# Reading a minibinder's interface with dihydroneopterin aldolase

The starting design is a 66-residue minibinder that lays three strands and their loops against 7,8-dihydroneopterin aldolase from Enterobacterales. Every structure and binding outcome here comes from computation, and none from an assay.

Target: MDIIFIEQLVIFTTIGIYDWEKNIKQKLILDVEMMWDKNLSNNRDDIDNYLNYSDVSEAILTYLTDNHFLLIEKVAEGVANLLMKKFGCPGVYIKVSKPNAVAQAKQVGIKIKRGLFLKNLI

Starting binder: PSLKEQAKAALEELKKTDPDFKNATEFLIVKVDGEYYAMLFGDPEASEYGYKSPYDAPIIVVKLKQ

In silico complex, binder last:
Amino acid sequence: MDIIFIEQLVIFTTIGIYDWEKNIKQKLILDVEMMWDKNLSNNRDDIDNYLNYSDVSEAILTYLTDNHFLLIEKVAEGVANLLMKKFGCPGVYIKVSKPNAVAQAKQVGIKIKRGLFLKNLI
Amino acid sequence: PSLKEQAKAALEELKKTDPDFKNATEFLIVKVDGEYYAMLFGDPEASEYGYKSPYDAPIIVVKLKQ
């Protein structure tokens, strides 16, 4: 079992419950880890059988740019579900961070694990 | 039972007990490290928060027997 990762993906999205937030883009930083089974890539000469991190990044950017979210928890859950459903990924780790949201902290955020990512490999 | 029958049975059980799966119909069978799993997709219209995205529905992964 291998992990494909995208680190420090910078995204500007509409987030929050207040009307004034609907007119601005707020900066979020995502760290993503996706479970990848190398046995699914045994046909490496067939490019349709491999996970492309550029396609993953584009899907995340499109999803978060085109939608409004109330909470960063919903951003994390939506991205996890997107990756699991669109790419058939059985497990993901998502960290969503808001830089400089608290004056005394570099960033605040949420970390989630979904699917098989919750299991320690036996 | 076949892997497909096991996945369908697991989804039907979730539909009885989890409101997020009430009208769920979709699953995907994946193989990871020689083991088979079903990814059970929740009903996107069952969101309790009033804001709907096609990816608001939860996904539950269960192990299958082979």

The binder's Met39, Phe41, Tyr55 and Ile59 gather around the target helix bearing Asn81, Met84 and Lys85, while binder Glu26 forms a salt bridge with that lysine. On one side, binder Val32, Tyr37 and Val61 meet target Leu116. On the other, a binder loop reaches target Tyr63 and Leu70.

Each candidate mutates the incumbent, the best binder so far.

## Leu28Ile and Ile59Leu

Problem: With Leu28Ile and Ile59Leu, is predicted binding tightened or loosened?

Solution: Loosened, by the look of it. In the incumbent, Leu28 on the first strand grazes target Gly88, and Ile59 on the third rests against target Asn81 and Met84. The candidate has no reliable placement. Both swaps preserve size, so side-chain shape may matter, though neither can be blamed individually.

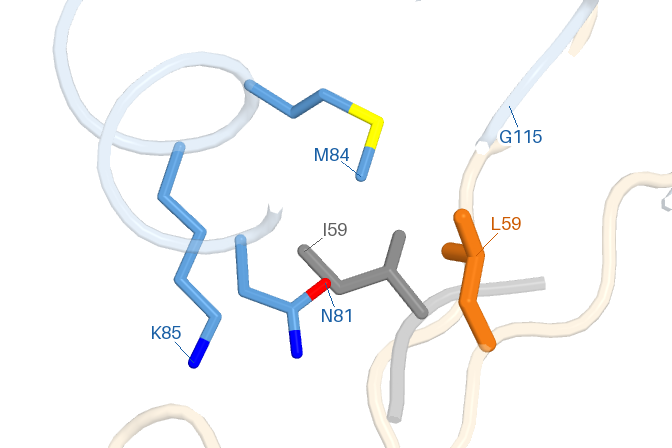
Ile59Leu near target Asn81, Met84, Lys85 and Gly115, with the old side chain gray, the new one orange and target residues blue. Here and below, any dashes link polar atoms that lie close in one sampled model; the discussion ignores those that don't recur across predictions.

## Ser53Asn and Ala57Ser

Problem: Is the Ser53Asn and Ala57Ser variant predicted to bind less or more avidly than the incumbent?

Solution: About equally avidly. In the binder's loop, Asn53 keeps serine's hydrogen bond to target Tyr63 and adds packing. Position 57 bonds to target Asn81 through the backbone, which serine can do as well as alanine.

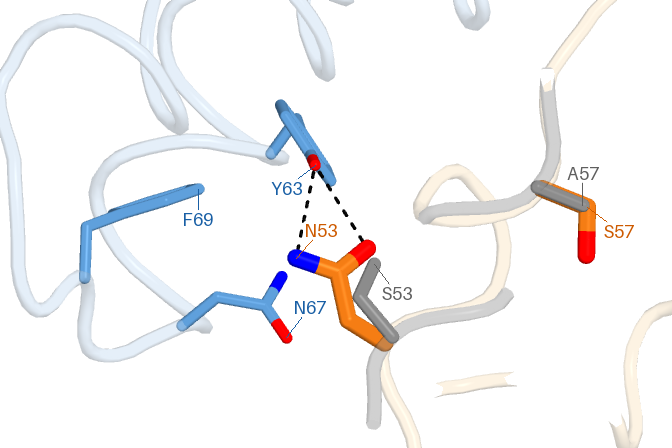
Ser53Asn and Ala57Ser, with target Tyr63, Asn67 and Phe69.

## Phe41Tyr

Problem: Does Phe41Tyr improve or worsen predicted binding?

Solution: Neither; it looks neutral. Either ring on the second strand lies against target Lys85, whose long hydrocarbon stem suits an aromatic partner. Binder Asp33 loses its hold on target Met1 at no evident cost.

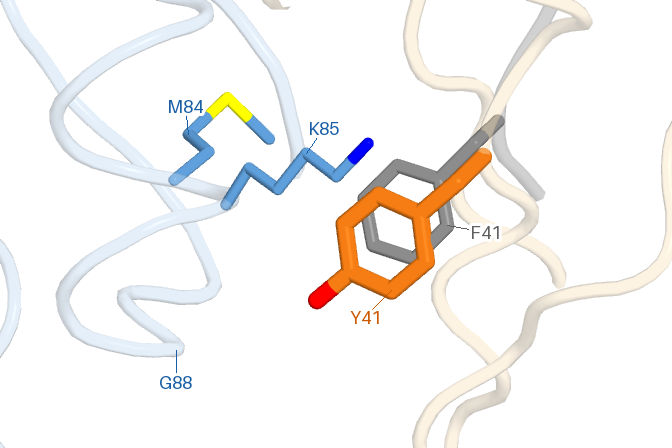
Phe41Tyr beside target Met84, Lys85 and Gly88.

## Asp33Val and Phe41Asp

Problem: Do Asp33Val and Phe41Asp tighten or loosen the modelled binding?

Solution: They loosen it greatly, leaving no trustworthy pose. Valine cannot make the side-chain hydrogen bond from loop residue Asp33 to the backbone of target Met1, and aspartate removes the ring against target Lys85. This pair alone cannot apportion the damage.

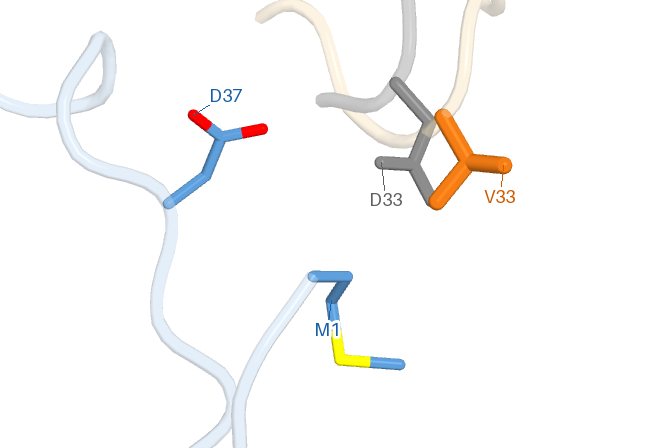
Asp33Val beside target Met1 and Asp37.

## Phe41Asp

Problem: With only Phe41Asp, should we expect less or more avid binding?

Solution: Less avid. An acid beside target Lys85 sounds attractive, but the short aspartate hardly reaches it. Binder Glu26 also loses its salt bridge, and binder Tyr55 its packing on target Asn81. The setback is smaller than the previous one, suggesting that Asp33Val added harm there.

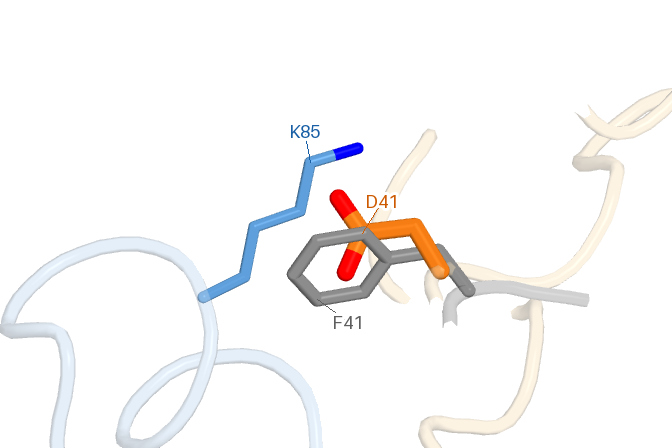
Phe41Asp beside target Lys85.

## Tyr37Phe

Problem: Can you tell whether Tyr37Phe improves or worsens computed binding?

Solution: It does neither. This second-strand ring still leans on target Leu116, so its hydroxyl seems dispensable. Elsewhere, binder Leu28 settles against target Gly88 while binder Asp33 stops packing on target Met1.

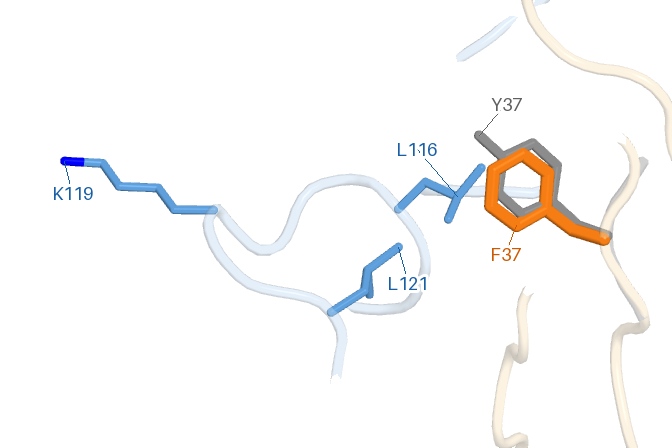
Tyr37Phe near target Leu116, Lys119 and Leu121.

## Ser53Asn and Val61Ile

Problem: With Ser53Asn and Val61Ile, is the predicted grip tighter or looser?

Solution: Tighter, and this candidate becomes the incumbent. Asn53 trades the hydrogen bond to target Tyr63 for one to the backbone of target His68, and packs against target Tyr63 and Asn67. Binder Pro54 joins it on Tyr63. On the third strand, Ile61 keeps valine's contacts with target Gly115 and Leu116, perhaps filling the space better.

Binder Asp33 and Met39 shed some contacts. Asn53 appeared in a neutral pair earlier, which hints at a role for Ile61, but neither mutation is tested alone.

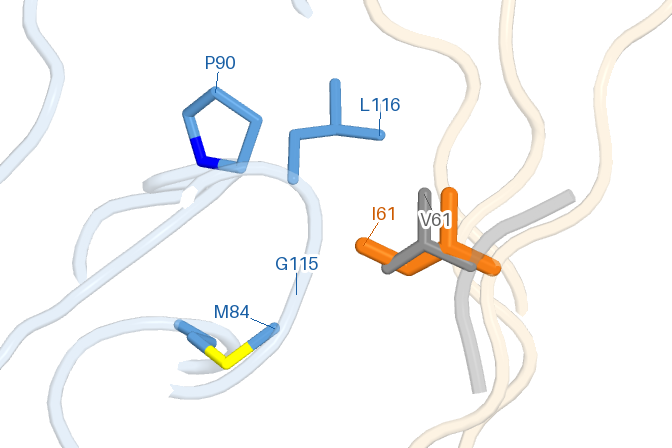
Val61Ile among target Met84, Pro90, Gly115 and Leu116.

## Phe41Glu

Problem: Is the Phe41Glu variant expected to bind less or more avidly than the incumbent?

Solution: Far less avidly. The ring against target Lys85 is gone, and no convincing complex emerges. Glutamate reaches farther than aspartate yet also fails, suggesting that this site needs nonpolar surface more than an opposite charge.

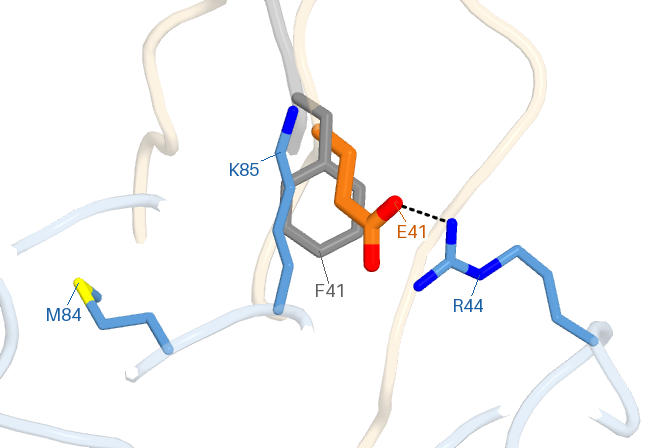
Phe41Glu near target Arg44, Met84 and Lys85.

## Lys31Pro

Problem: Does Lys31Pro improve or worsen binding in the model?

Solution: Neither, apparently. The first-strand lysine only brushes target Leu40, and proline only brushes target Met1 and Asp37. Proline often disrupts strands, but this peripheral position seems to tolerate it.

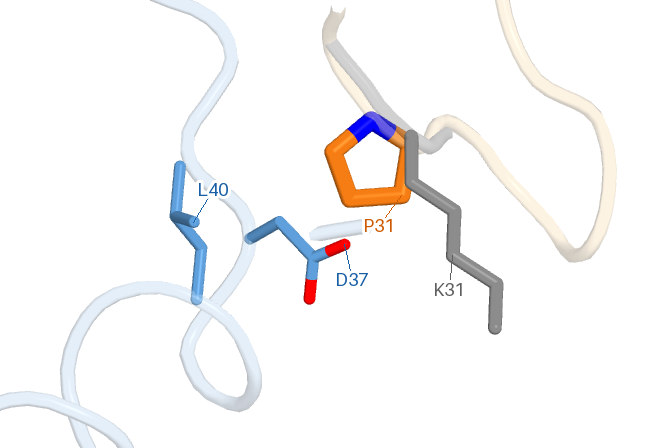
Lys31Pro near target Asp37 and Leu40.

## Pro58Lys

Problem: With Pro58Lys, is predicted binding tightened or loosened?

Solution: Loosened, it seems. The loop proline makes only glancing contact with target Asn81, and lysine finds no lasting partner. Meanwhile, binder Asn53 slips off target Asn67 and binder Pro54 off target Tyr63. Proline's rigidity may help hold this loop in shape.

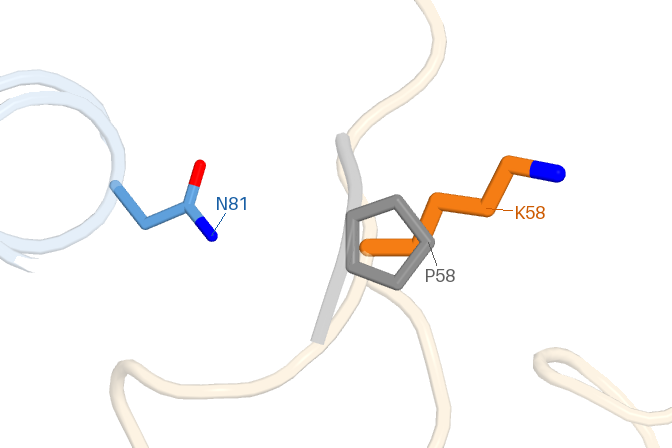
Pro58Lys near target Asn81.

## Ala57Tyr

Problem: Should we expect the Ala57Tyr variant to bind less or more avidly?

Solution: About equally avidly. The backbone hydrogen bond to target Asn81 persists, but the large ring gains no packing of its own. A new contact between binder Val30 and target Pro90 makes no evident difference.

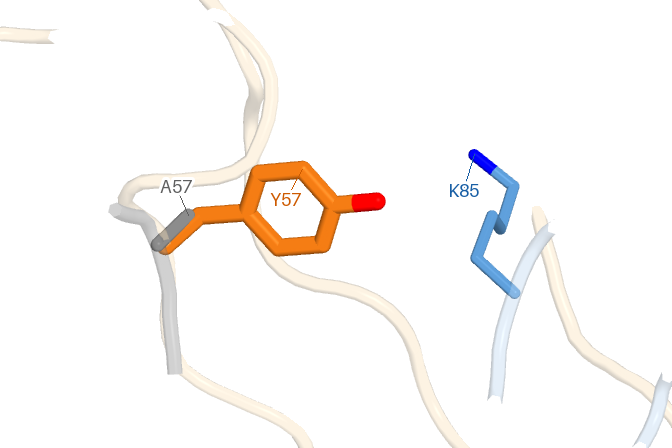
Ala57Tyr beside target Lys85.

## Ile29Thr

Problem: Does Ile29Thr make predicted binding better or worse?

Solution: Neither; it looks neutral. Ile29, on the first strand, has no consistent target partner. Thr29 and binder Phe27 gain backbone hydrogen bonds to target Asn43, and binder Leu28 meets target Arg44. These additions do not explain the flat result, and extra contacts evidently need not mean a better design.

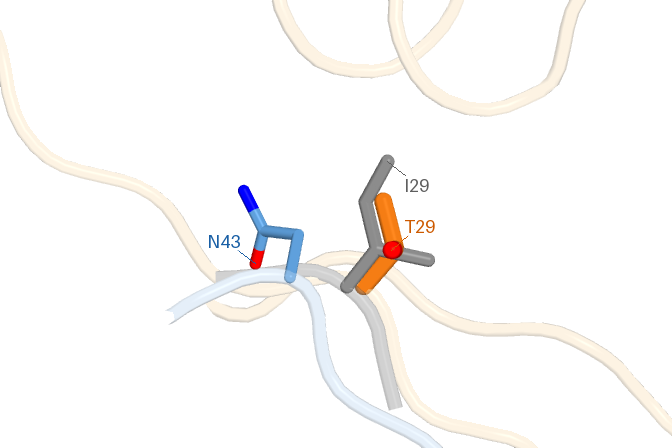
Ile29Thr beside target Asn43.

## Ile61Asn

Problem: Does Ile61Asn tighten or loosen the computed interaction?

Solution: It loosens it. Asparagine keeps contact with target Leu116 but loses target Gly115, even as binder Val30 and Val32 pick up target Pro90 and Met35, respectively. A polar amide probably pays for shedding water in a spot that suits valine or isoleucine.

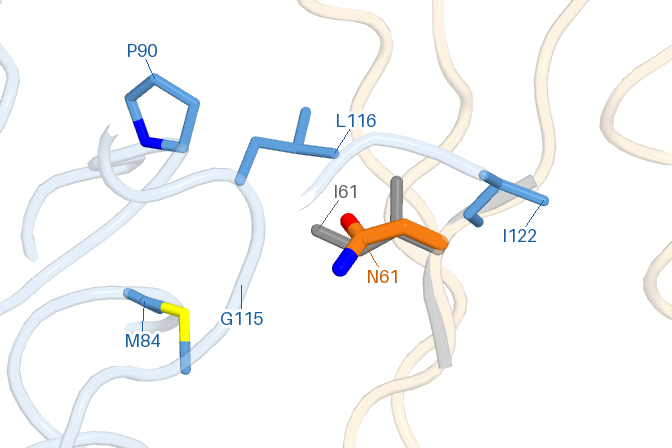
Ile61Asn among target Met84, Pro90, Gly115, Leu116 and Ile122.

## Ala57Ile

Problem: Is the Ala57Ile variant predicted to bind less or more avidly than the incumbent?

Solution: More avidly, so the mutation is carried forward. Isoleucine preserves the backbone bond to target Asn81 and adds packing against both Asn81 and Lys85. Binder Met39 regains target Gly88, and binder Phe41 reaches target Met84. Since tyrosine brought no benefit, a compact, branched shape seems more useful here than sheer bulk.

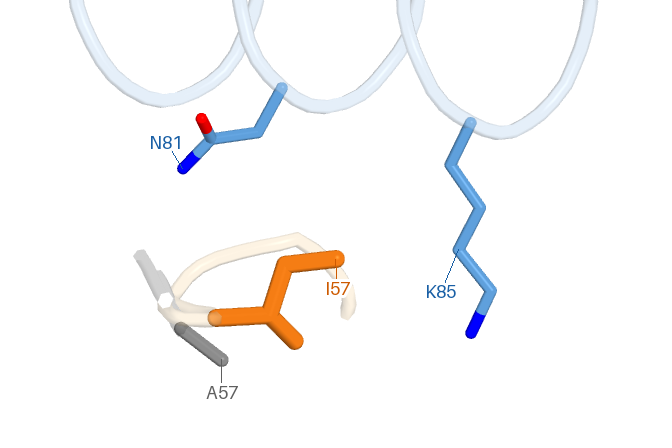
Ala57Ile beside target Asn81 and Lys85.

## Asp33Tyr

Problem: Does Asp33Tyr improve or worsen modelled binding?

Solution: It improves it, giving a new incumbent. By now Asp33 scarcely meets target Met1, whereas tyrosine packs against both Met1 and target Leu121. A broad ring plausibly suits these greasy side chains better than a small charged group does. Across the interface, binder Tyr49 gains contact with target Leu70.

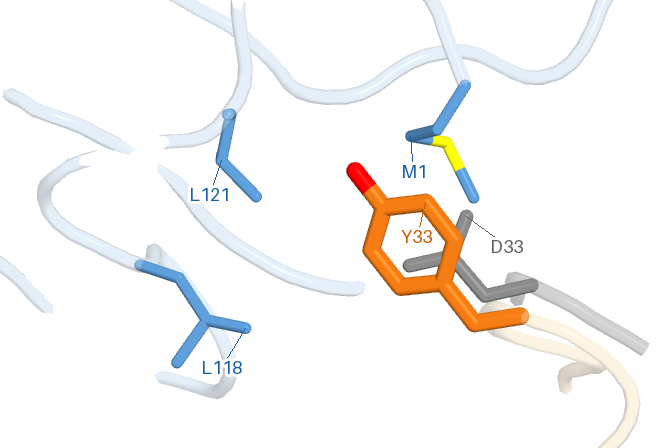
Asp33Tyr near target Met1, Leu118 and Leu121.

## Tyr37Met

Problem: With Tyr37Met, is predicted binding tightened or loosened?

Solution: Loosened, and by a lot. Methionine only skims target Leu116, where tyrosine sat firmly. The distant binder loop changes too: Asn53 gives up target Asn67 and His68 for a hydrogen bond to target Tyr63, and Pro54 loses its packing. Phenylalanine was tolerated at 37, so a flat ring appears to be what counts.

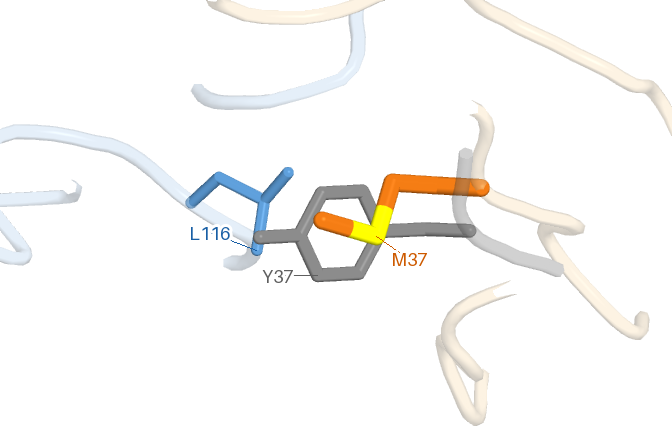
Tyr37Met beside target Leu116.

## Phe41Tyr and Ile57His

Problem: With Phe41Tyr and Ile57His, should we expect less or more avid binding?

Solution: Less avid. Tyr41 stays on target Lys85 but exchanges packing on target Met84 for a hydrogen bond to its backbone. His57 keeps isoleucine's contacts with target Asn81, while binder Tyr49 leaves target Leu70. The earlier neutrality of Phe41Tyr casts suspicion on the more polar histidine, but that was a different background, so the cause remains open.

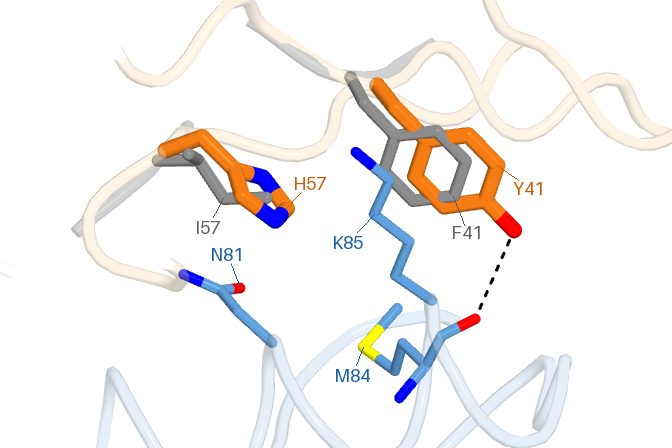
Phe41Tyr and Ile57His near target Asn81, Met84 and Lys85.

## Glu26Ile and Met39Ser

Problem: Do Glu26Ile and Met39Ser improve or worsen predicted binding?

Solution: They worsen it severely, and the binder's position becomes uncertain. Isoleucine on the first strand cannot form the salt bridge to target Lys85. Serine on the second is probably too short to replace methionine against target Met84, Gly88 and Cys89. Either loss, or both, could be responsible.

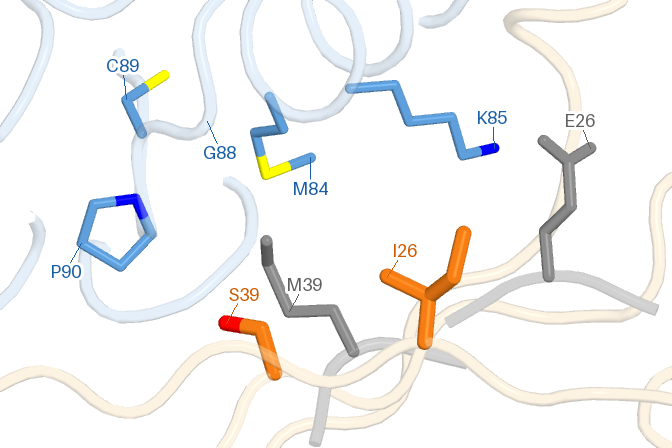
Met39Ser and Glu26Ile near target Met84, Lys85, Gly88, Cys89 and Pro90.

## Tyr33Val and Asn53Ser

Problem: Is computed binding tightened or loosened by Tyr33Val and Asn53Ser?

Solution: Loosened sharply. Val33 retains target Met1 but loses target Leu121. Ser53 leaves target Asn67 and His68 and is left with a faint touch on target Tyr63. Binder Tyr49, Pro54 and Tyr55 also lose packing. Shorter side chains seem to weaken both flanks, though their separate costs are unknown.

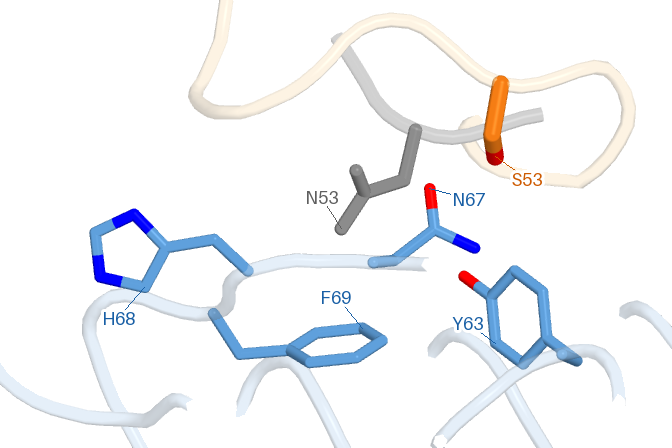
Asn53Ser near target Tyr63, Asn67, His68 and Phe69.

## The resulting design

The best design carries Asp33Tyr, Ser53Asn, Ala57Ile and Val61Ile. It is predicted to bind far better than the starting design, with a confidently modelled interface.

Final binder: PSLKEQAKAALEELKKTDPDFKNATEFLIVKVYGEYYAMLFGDPEASEYGYKNPYDIPIIIVKLKQ

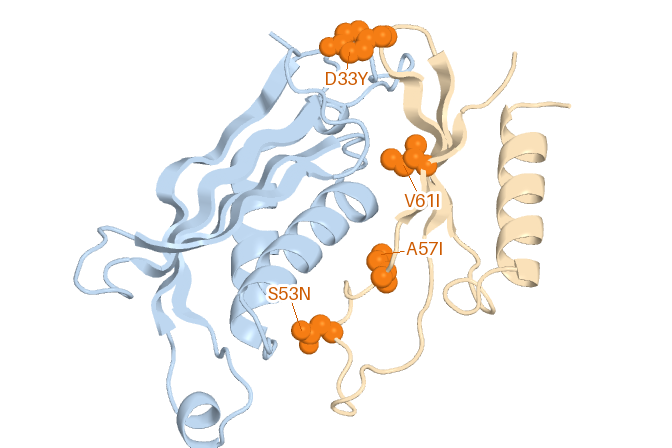
The whole final complex, with the target pale blue, the binder pale orange and side chains that differ from the start as orange spheres.

## What this target wants from a binder

At the helix carrying target Asn81, Met84 and Lys85, the predictions favor largely nonpolar cover: an aromatic ring at binder position 41 and a branched isoleucine at 57. The best design also retains Glu26 for its salt bridge and Met39 and Ile59 for packing, although these were only changed in pairs. Binder Tyr55 lies along the same helix and was never varied.

Around target Met1, Leu116 and Leu121, the favored binder residues are tyrosine at 33, an aromatic ring at 37 and a branched hydrophobic side chain at 61, with Val32 packing alongside. Toward target Tyr63 and His68, the preferred loop has Asn53 bonding to the target's backbone and Pro58 apparently steadying the shape.

The predictions argue against acids at binder position 41, methionine at 37, asparagine at 61, lysine at 58, and shrinking 33 and 53 together. Peripheral positions 29 and 31 accept the changes tried, with no predicted gain in binding.